Engineer: The target is a histidine phosphatase family protein from Armatimonadota: MRLYLVRHAQTAWNLSERAQGHTDIPLDEMGRLQAERLAERFRGVALATVHTSDLTRSVSTAEPIAAVCGARVCVDPLLRETHLGEWEGFPFEEIQRLRRLRADPSDPFYLDIRPPQGESPRDLWNRLEWIEREASDWNEPTAVVTHGGAGGMILARLLRGNIESARSFRFPNAGVSELERRPDGLWTLVRYACIEHLNGLQVKAGGLDGAAR

The starting design is a 93-residue minibinder: DDDDDDYFFFSMEFDPEDGILTIRARLENPNDPDDPENVEFTVTFDKDDFSNAEEVVEKVQKPFLQQFPPDDVSDFQEELKVLILFLTQYRDR

Co-folded model of the target and the binder:
Amino acid sequence: MRLYLVRHAQTAWNLSERAQGHTDIPLDEMGRLQAERLAERFRGVALATVHTSDLTRSVSTAEPIAAVCGARVCVDPLLRETHLGEWEGFPFEEIQRLRRLRADPSDPFYLDIRPPQGESPRDLWNRLEWIEREASDWNEPTAVVTHGGAGGMILARLLRGNIESARSFRFPNAGVSELERRPDGLWTLVRYACIEHLNGLQVKAGGLDGAAR
Amino acid sequence: DDDDDDYFFFSMEFDPEDGILTIRARLENPNDPDDPENVEFTVTFDKDDFSNAEEVVEKVQKPFLQQFPPDDVSDFQEELKVLILFLTQYRDR
């Protein structure tokens, strides 16, 4: 069984390097072009279902994929990016500075730092636990359209990593990673962060939406 | 400031028919795709050449650091961790 993990296409806040979290920023013009190229990449792929976060940037990326494949779209708020609360709209450098100021020596990766009205990385990790159980029951090719931070944690969970290892996974906007579930139920990463379908477009490197270190 | 905004791309794929692992890295100025400082790196490995993950990492890391300035590739350490994870999966097959 093949699982396609996709980070939503570009928004203006990806380009300006601002944290989006749950703020519902739409795709910009480049992002719409990326979503079209992404749909073409999926032409001929026998997808049954495309799961997506309910944020507009994710839905707008998922719908063209589903249309090309004749797949069902399943919208799920559990696939949202980290909620950054009052830190949304801040440059990523400012978020990193705020996390360092609040860091405890026993938490060197800022896993328990919550923005006011937001989520810590550990809250996001726990919110995404359901994907391990859900994906174990998928028996048809499936796509998941999500975000940079959430996508890294989903990869880490499926590959039996930990929350710290999620920091290593970085995805370009509209980038595609592919996992295959083996007969023993373990997942294998087959492709990681592929963007060949975007050749000829200018693509901002794997933006660090809410997952910036 | 344009140098601070360079785009770094890193991807990997394994072709089971050929048994070939392909690693691609690219550092690209988003405002000028023809910038002579843009760098592209592609390395391939046959699965039978995977005798040691550390050897594969050195074969990727050494030429990469020679082509990509250290100031522009602070993230490459994370990509090496992903590479090690990727290689480990194929050793168990």

How does it sit?

Analyst: Every structure and binding outcome here is computed, not measured. The binder's first strand pairs with a target strand, Met12 and Phe14 making backbone hydrogen bonds to target Tyr192 and Val190. Binder Tyr7 and Phe9 lie against the target loop around Val203. The binder's second helix covers target Ser168, Phe169 and Thr188 through Val190. Each design is compared with the template, the best one so far.

Engineer: Should Y7H/M12Q be avoided?

Analyst: Yes, predicted binding drops sharply. Binder Tyr7 rests on target Val203, Lys204 and Ala205, and Met12 on target Tyr192. Both replacements are more polar and may weaken that packing, but no reliable pose emerges to show it.

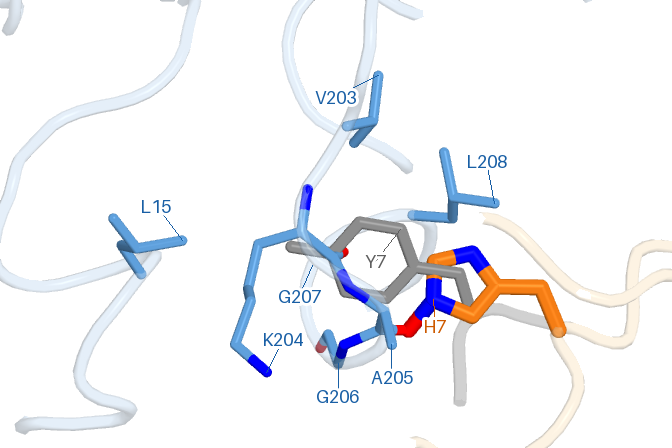
Y7H near target Val203, Lys204 and Ala205, with the old side chain gray, the new one orange and target residues blue. Throughout, dashed lines are the polar contacts of just the one model drawn; the text goes by what most predictions agree on, which may be fewer bonds.

Engineer: Will the target be bound less tightly after Q89V?

Analyst: Yes, far less tightly in the prediction. Binder Gln89 touches target Thr188 and Leu189 and hydrogen-bonds to the latter's backbone. Valine's short side chain cannot make that bond and suits helices less well, which may explain why the binder finds no clear placement.

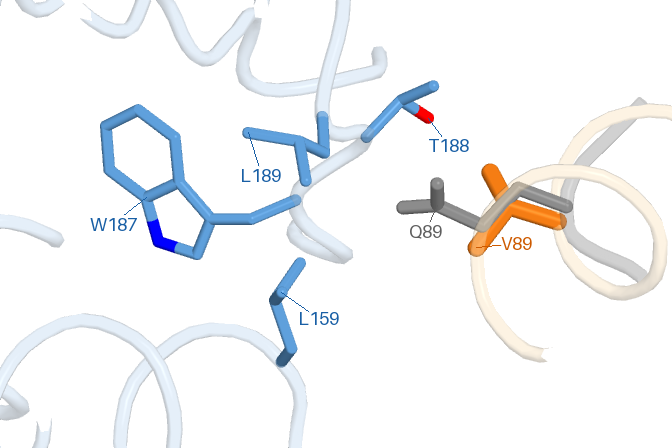
Q89V laid onto the template's pose, beside target Thr188 and Leu189.

Engineer: P30A/V82A: good idea or bad idea for binding?

Analyst: Bad idea; modelled binding falls steeply. Binder Pro30 makes a backbone hydrogen bond to target Gln202, while Val82 nestles against target Ser168, Phe169 and Tyr192. Alanine may underfill that patch or loosen the binder's loop, but the new pose is too uncertain to tell.

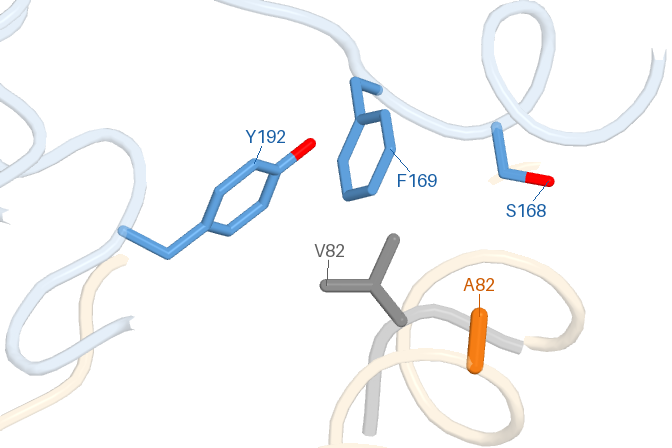
V82A laid onto the template's pose, beside target Ser168, Phe169 and Tyr192.

Engineer: Relative to the template, is F10Y/L85V a tighter or a looser binder?

Analyst: Much looser, as computed, with no dependable pose. Binder Phe10 only grazes target Tyr192 and Ala193, whereas Leu85 leans on target Phe169. Valine may fall short of that ring, or tyrosine's hydroxyl may fit poorly.

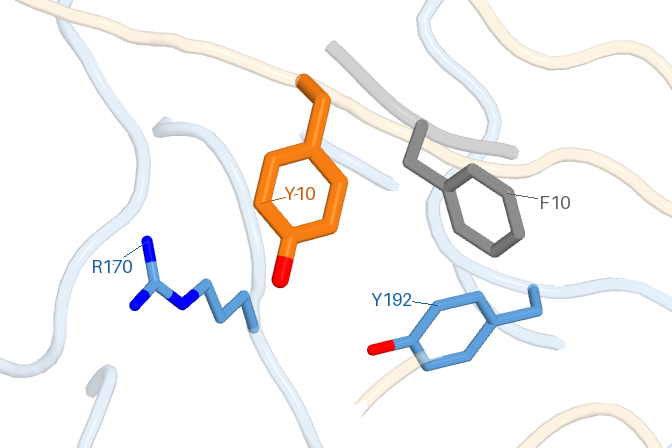
F10Y near target Arg170 and Tyr192.

Engineer: Should E13Y/V82S be avoided?

Analyst: Yes, a large loss of binding is predicted. Binder Glu13 gives up its salt bridge to target Arg191, and Val82 becomes small and polar where it faced the target's aromatic rings. Either could matter, and the new contacts are unresolved.

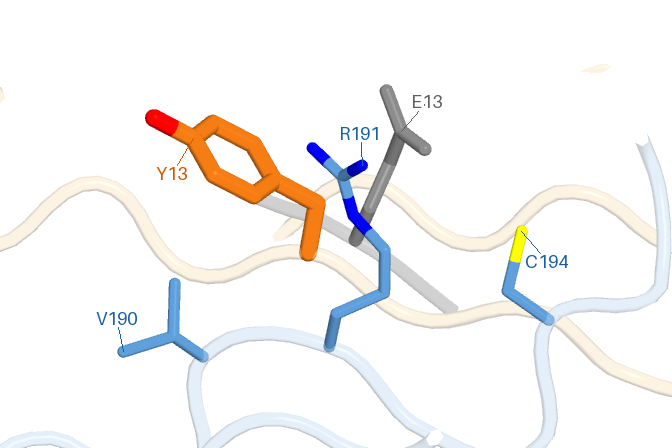
E13Y near target Val190, Arg191 and Cys194.

Engineer: Will the target be bound less tightly after S11M/V82F?

Analyst: Yes, expected binding is far weaker. Binder Ser11 sits against target Cys194, and Val82 against target Phe169 and Tyr192. Both replacements add bulk, so crowding is plausible, though no trustworthy pose confirms it.

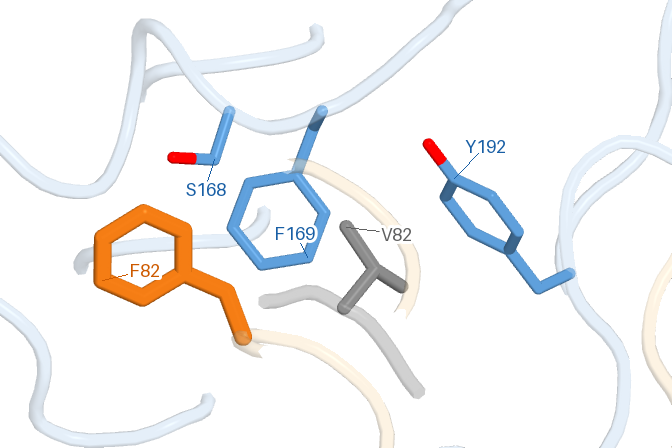
V82F near target Ser168, Phe169 and Tyr192.

Engineer: F8Y/E13Y: good idea or bad?

Analyst: Neither, really. Predicted binding holds steady, and the template stays. Binder position 8 skims target Ala205 either way. Binder Tyr13 trades the salt bridge for packing across target Val190 and Arg191. That tolerance points to V82S as the likelier cause of the E13Y/V82S loss.

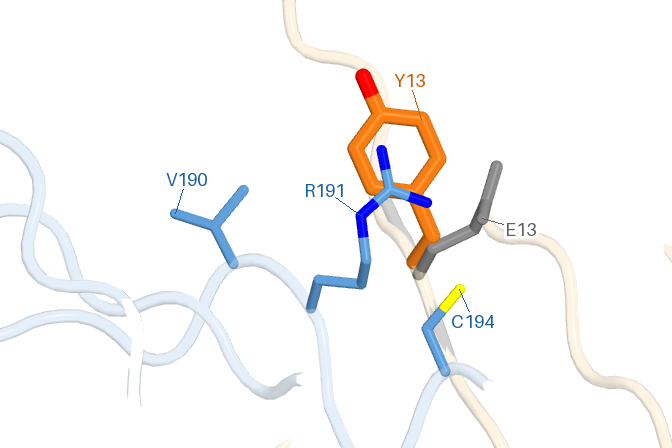
E13Y beside target Val190, Arg191 and Cys194.

Engineer: Is Y7E tighter or looser than the template?

Analyst: Tighter, by prediction, and it becomes the template. Binder Glu7 loses tyrosine's contact with target Val203 but stays against Lys204 and Ala205, adding a salt bridge to the lysine and a hydrogen bond to the alanine's backbone. A carboxylate seems to suit this loop's positive charge. Binder Phe9 also picks up target Pro172 and Lys204.

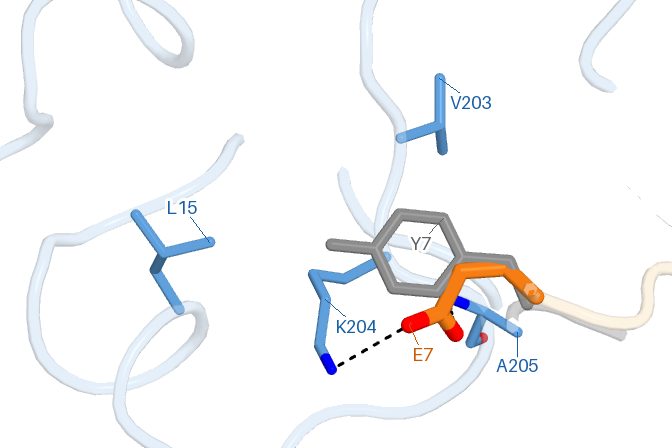
Y7E near target Val203, Lys204 and Ala205.

Engineer: Should M12I/D72K be avoided?

Analyst: No, it boosts modelled binding, and both replacements carry forward. Binder Ile12 keeps methionine's backbone bond and packing with target Tyr192, and its branched side chain may steady the strand. Binder position 72 has no lasting target contact before or after. Elsewhere, binder Glu79 gains a hydrogen bond to target Tyr192 while Phe14 loses its bond to target Val190, so the contacts give no clear explanation.

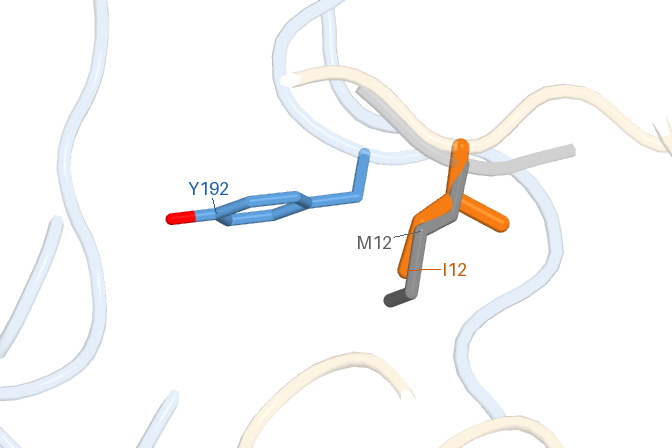
M12I beside target Tyr192.

Engineer: Will the target be held less tightly after E78D/F86Y?

Analyst: Yes, far less tightly, as computed, and without a settled pose. Binder Glu78 hydrogen-bonds to target Ser168, which the shorter aspartate may not reach. Binder Phe86 lies on target Leu189 and Val190, where burying a hydroxyl could be costly.

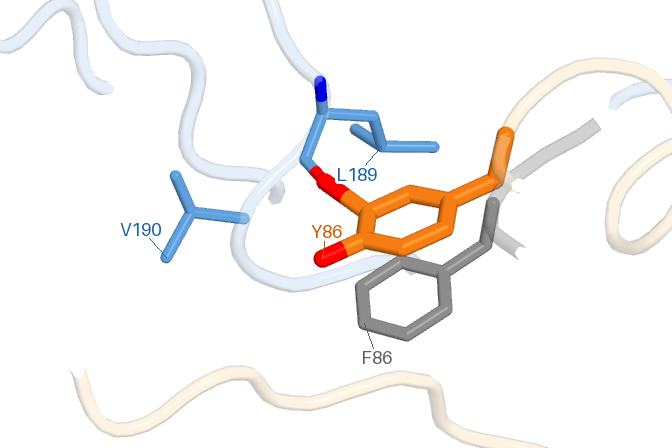
F86Y near target Leu189 and Val190.

Engineer: R26K: good or bad for binding?

Analyst: Neither; expected affinity is about level, so the template keeps arginine. Binder Arg26 only brushes target Ile195 and Asn199 here. Lysine preserves the charge and the light touch on Ile195, which probably makes the exchange easy.

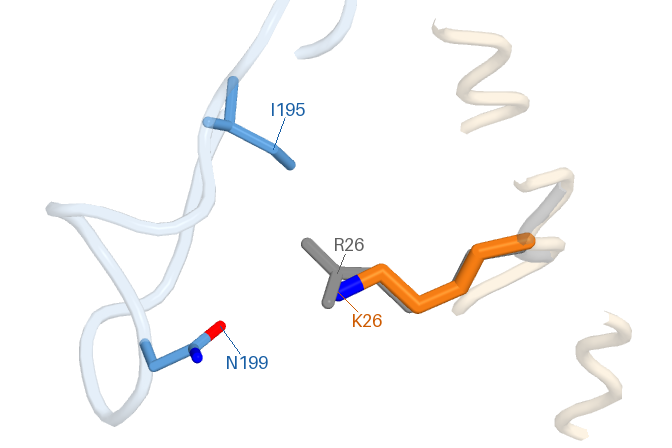
R26K near target Ile195 and Asn199.

Engineer: Relative to the template, is E28F tighter or looser?

Analyst: Looser, in the prediction. Binder Glu28 grazes target Leu201, but phenylalanine finds no stable contact despite that hydrophobic neighbour. The binder shifts, and its Glu7 loses the salt bridge to target Lys204 and nearby packing, which may account for the drop.

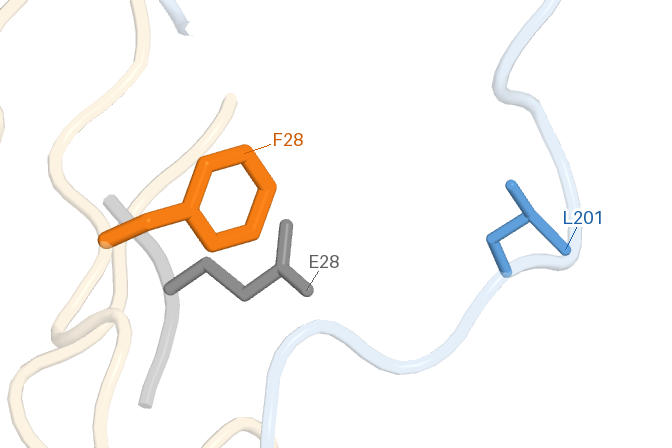
E28F near target Leu201.

Engineer: Should P30V be avoided?

Analyst: Not necessarily; it is predicted to be neutral, and is not kept. Binder position 30 bonds to target Gln202 through its backbone, which valine does just as proline does.

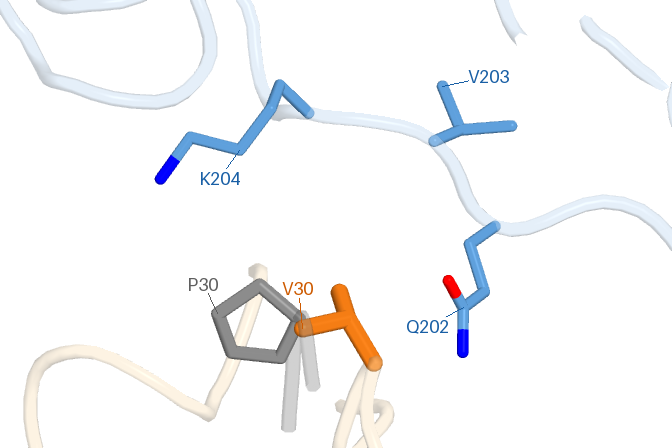
P30V near target Gln202, Val203 and Lys204.

Engineer: Will the target be bound less tightly after E28Q?

Analyst: No, more tightly, as modelled, and Gln28 joins the template. Like glutamate, it only skims target Leu201, though binder Phe14 regains its backbone bond to target Val190. That bond also returns with the neutral R26K and P30V, so it hardly explains the gain. Shedding the charge while staying polar may help.

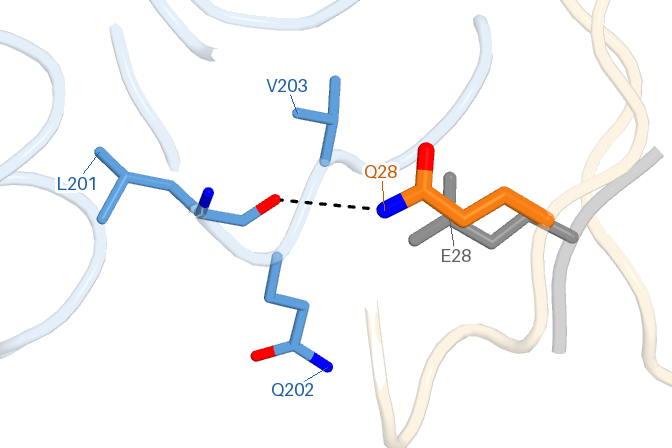
E28Q near target Leu201, Gln202 and Val203.

Engineer: P30Q/Q61F: good idea or bad idea?

Analyst: Good idea; predicted affinity rises, and both enter the template. Binder Gln30 retains the backbone bond to target Gln202 and adds a hydrogen bond to Lys204, something proline's side chain cannot offer. Binder position 61 makes no persistent target contact either way. The new bond is a plausible contributor, but other contacts rearrange, and an indirect effect of Phe61 remains possible.

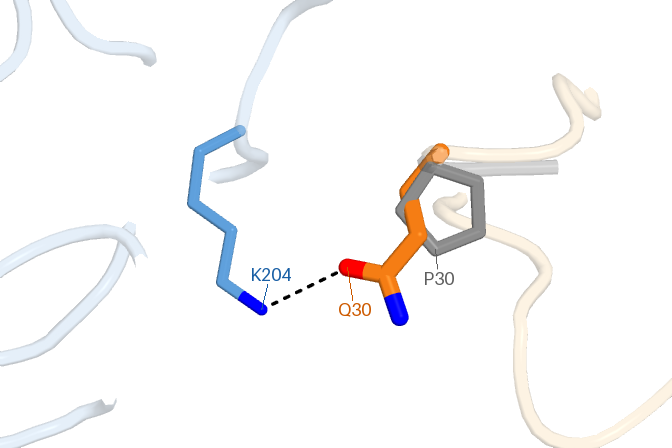
P30Q beside target Lys204.

Engineer: Is P33A/Q89R tighter or looser than the template?

Analyst: Far looser, by prediction. Binder Pro33 rests on target Leu201 and Gln202, whereas alanine meets Gly200. Binder Arg89 loses glutamine's hold on target Thr188 and the Leu189 backbone, and brings positive charge near target Arg182. Together with Q89V, this suggests the glutamine matters, though P33A may share the blame.

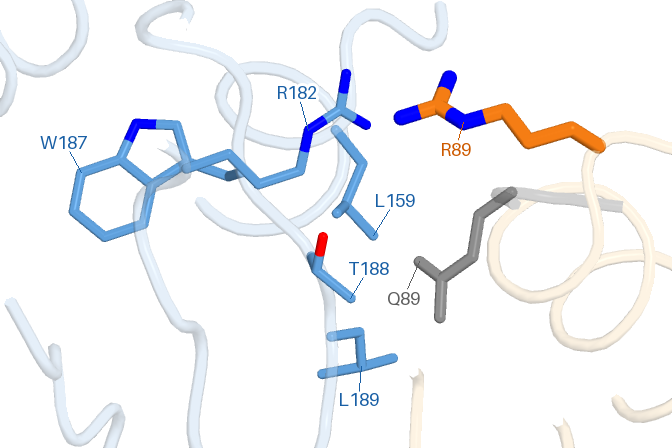
Q89R near target Arg182, Thr188 and Leu189.

Engineer: Should F14V/L87M be avoided?

Analyst: Yes, computed binding drops heavily. Binder Val14 keeps the backbone bond to target Val190 but loses phenylalanine's packing on Thr188. Binder Met87, unlike leucine, lies along target Leu189 through Tyr192 in a shifted pose. Those contacts may come at the expense of the earlier fit, since binder Phe9 loses target Lys204.

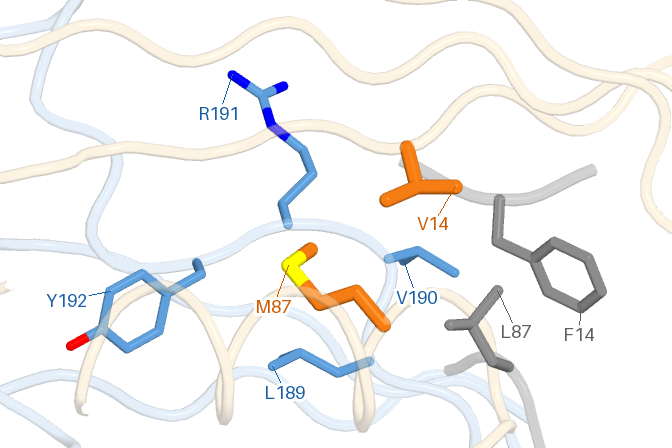
F14V and L87M near target Leu189 through Tyr192, with the old binder laid onto the new pose.

Engineer: Which design is best overall?

Analyst: The one carrying Y7E/M12I/E28Q/P30Q/Q61F/D72K, predicted to bind far better than the start: DDDDDDEFFFSIEFDPEDGILTIRARLQNQNDPDDPENVEFTVTFDKDDFSNAEEVVEKVFKPFLQQFPPDKVSDFQEELKVLILFLTQYRDR

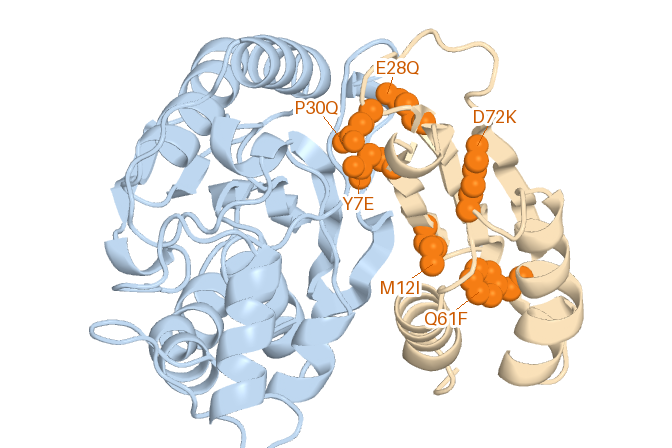
The final complex, with the target pale blue, the binder pale orange and side chains that differ from the start as orange spheres.

Engineer: What does this target want from a binder?

Analyst: The predictions favor a strand that pairs with target Val190 and Tyr192, here through binder Phe14 and Ile12. Along the target's loop they favor binder Phe9 for packing, with polar partners for target Lys204: glutamate at binder position 7 and probably glutamine at 30. At binder position 28, glutamine does better than glutamate or phenylalanine.

On the binder's helix, they favor keeping hydrophobic Val82, Leu85 and Phe86 over target Phe169, Leu189, Val190 and Tyr192, flanked by hydrogen bonds from binder Glu78 and Gln89. They argue against replacing Gln89, resizing Val82, or making the other helix contacts shorter or more polar. Of those helix positions, only 89 is changed on its own, so the other cautions are less certain.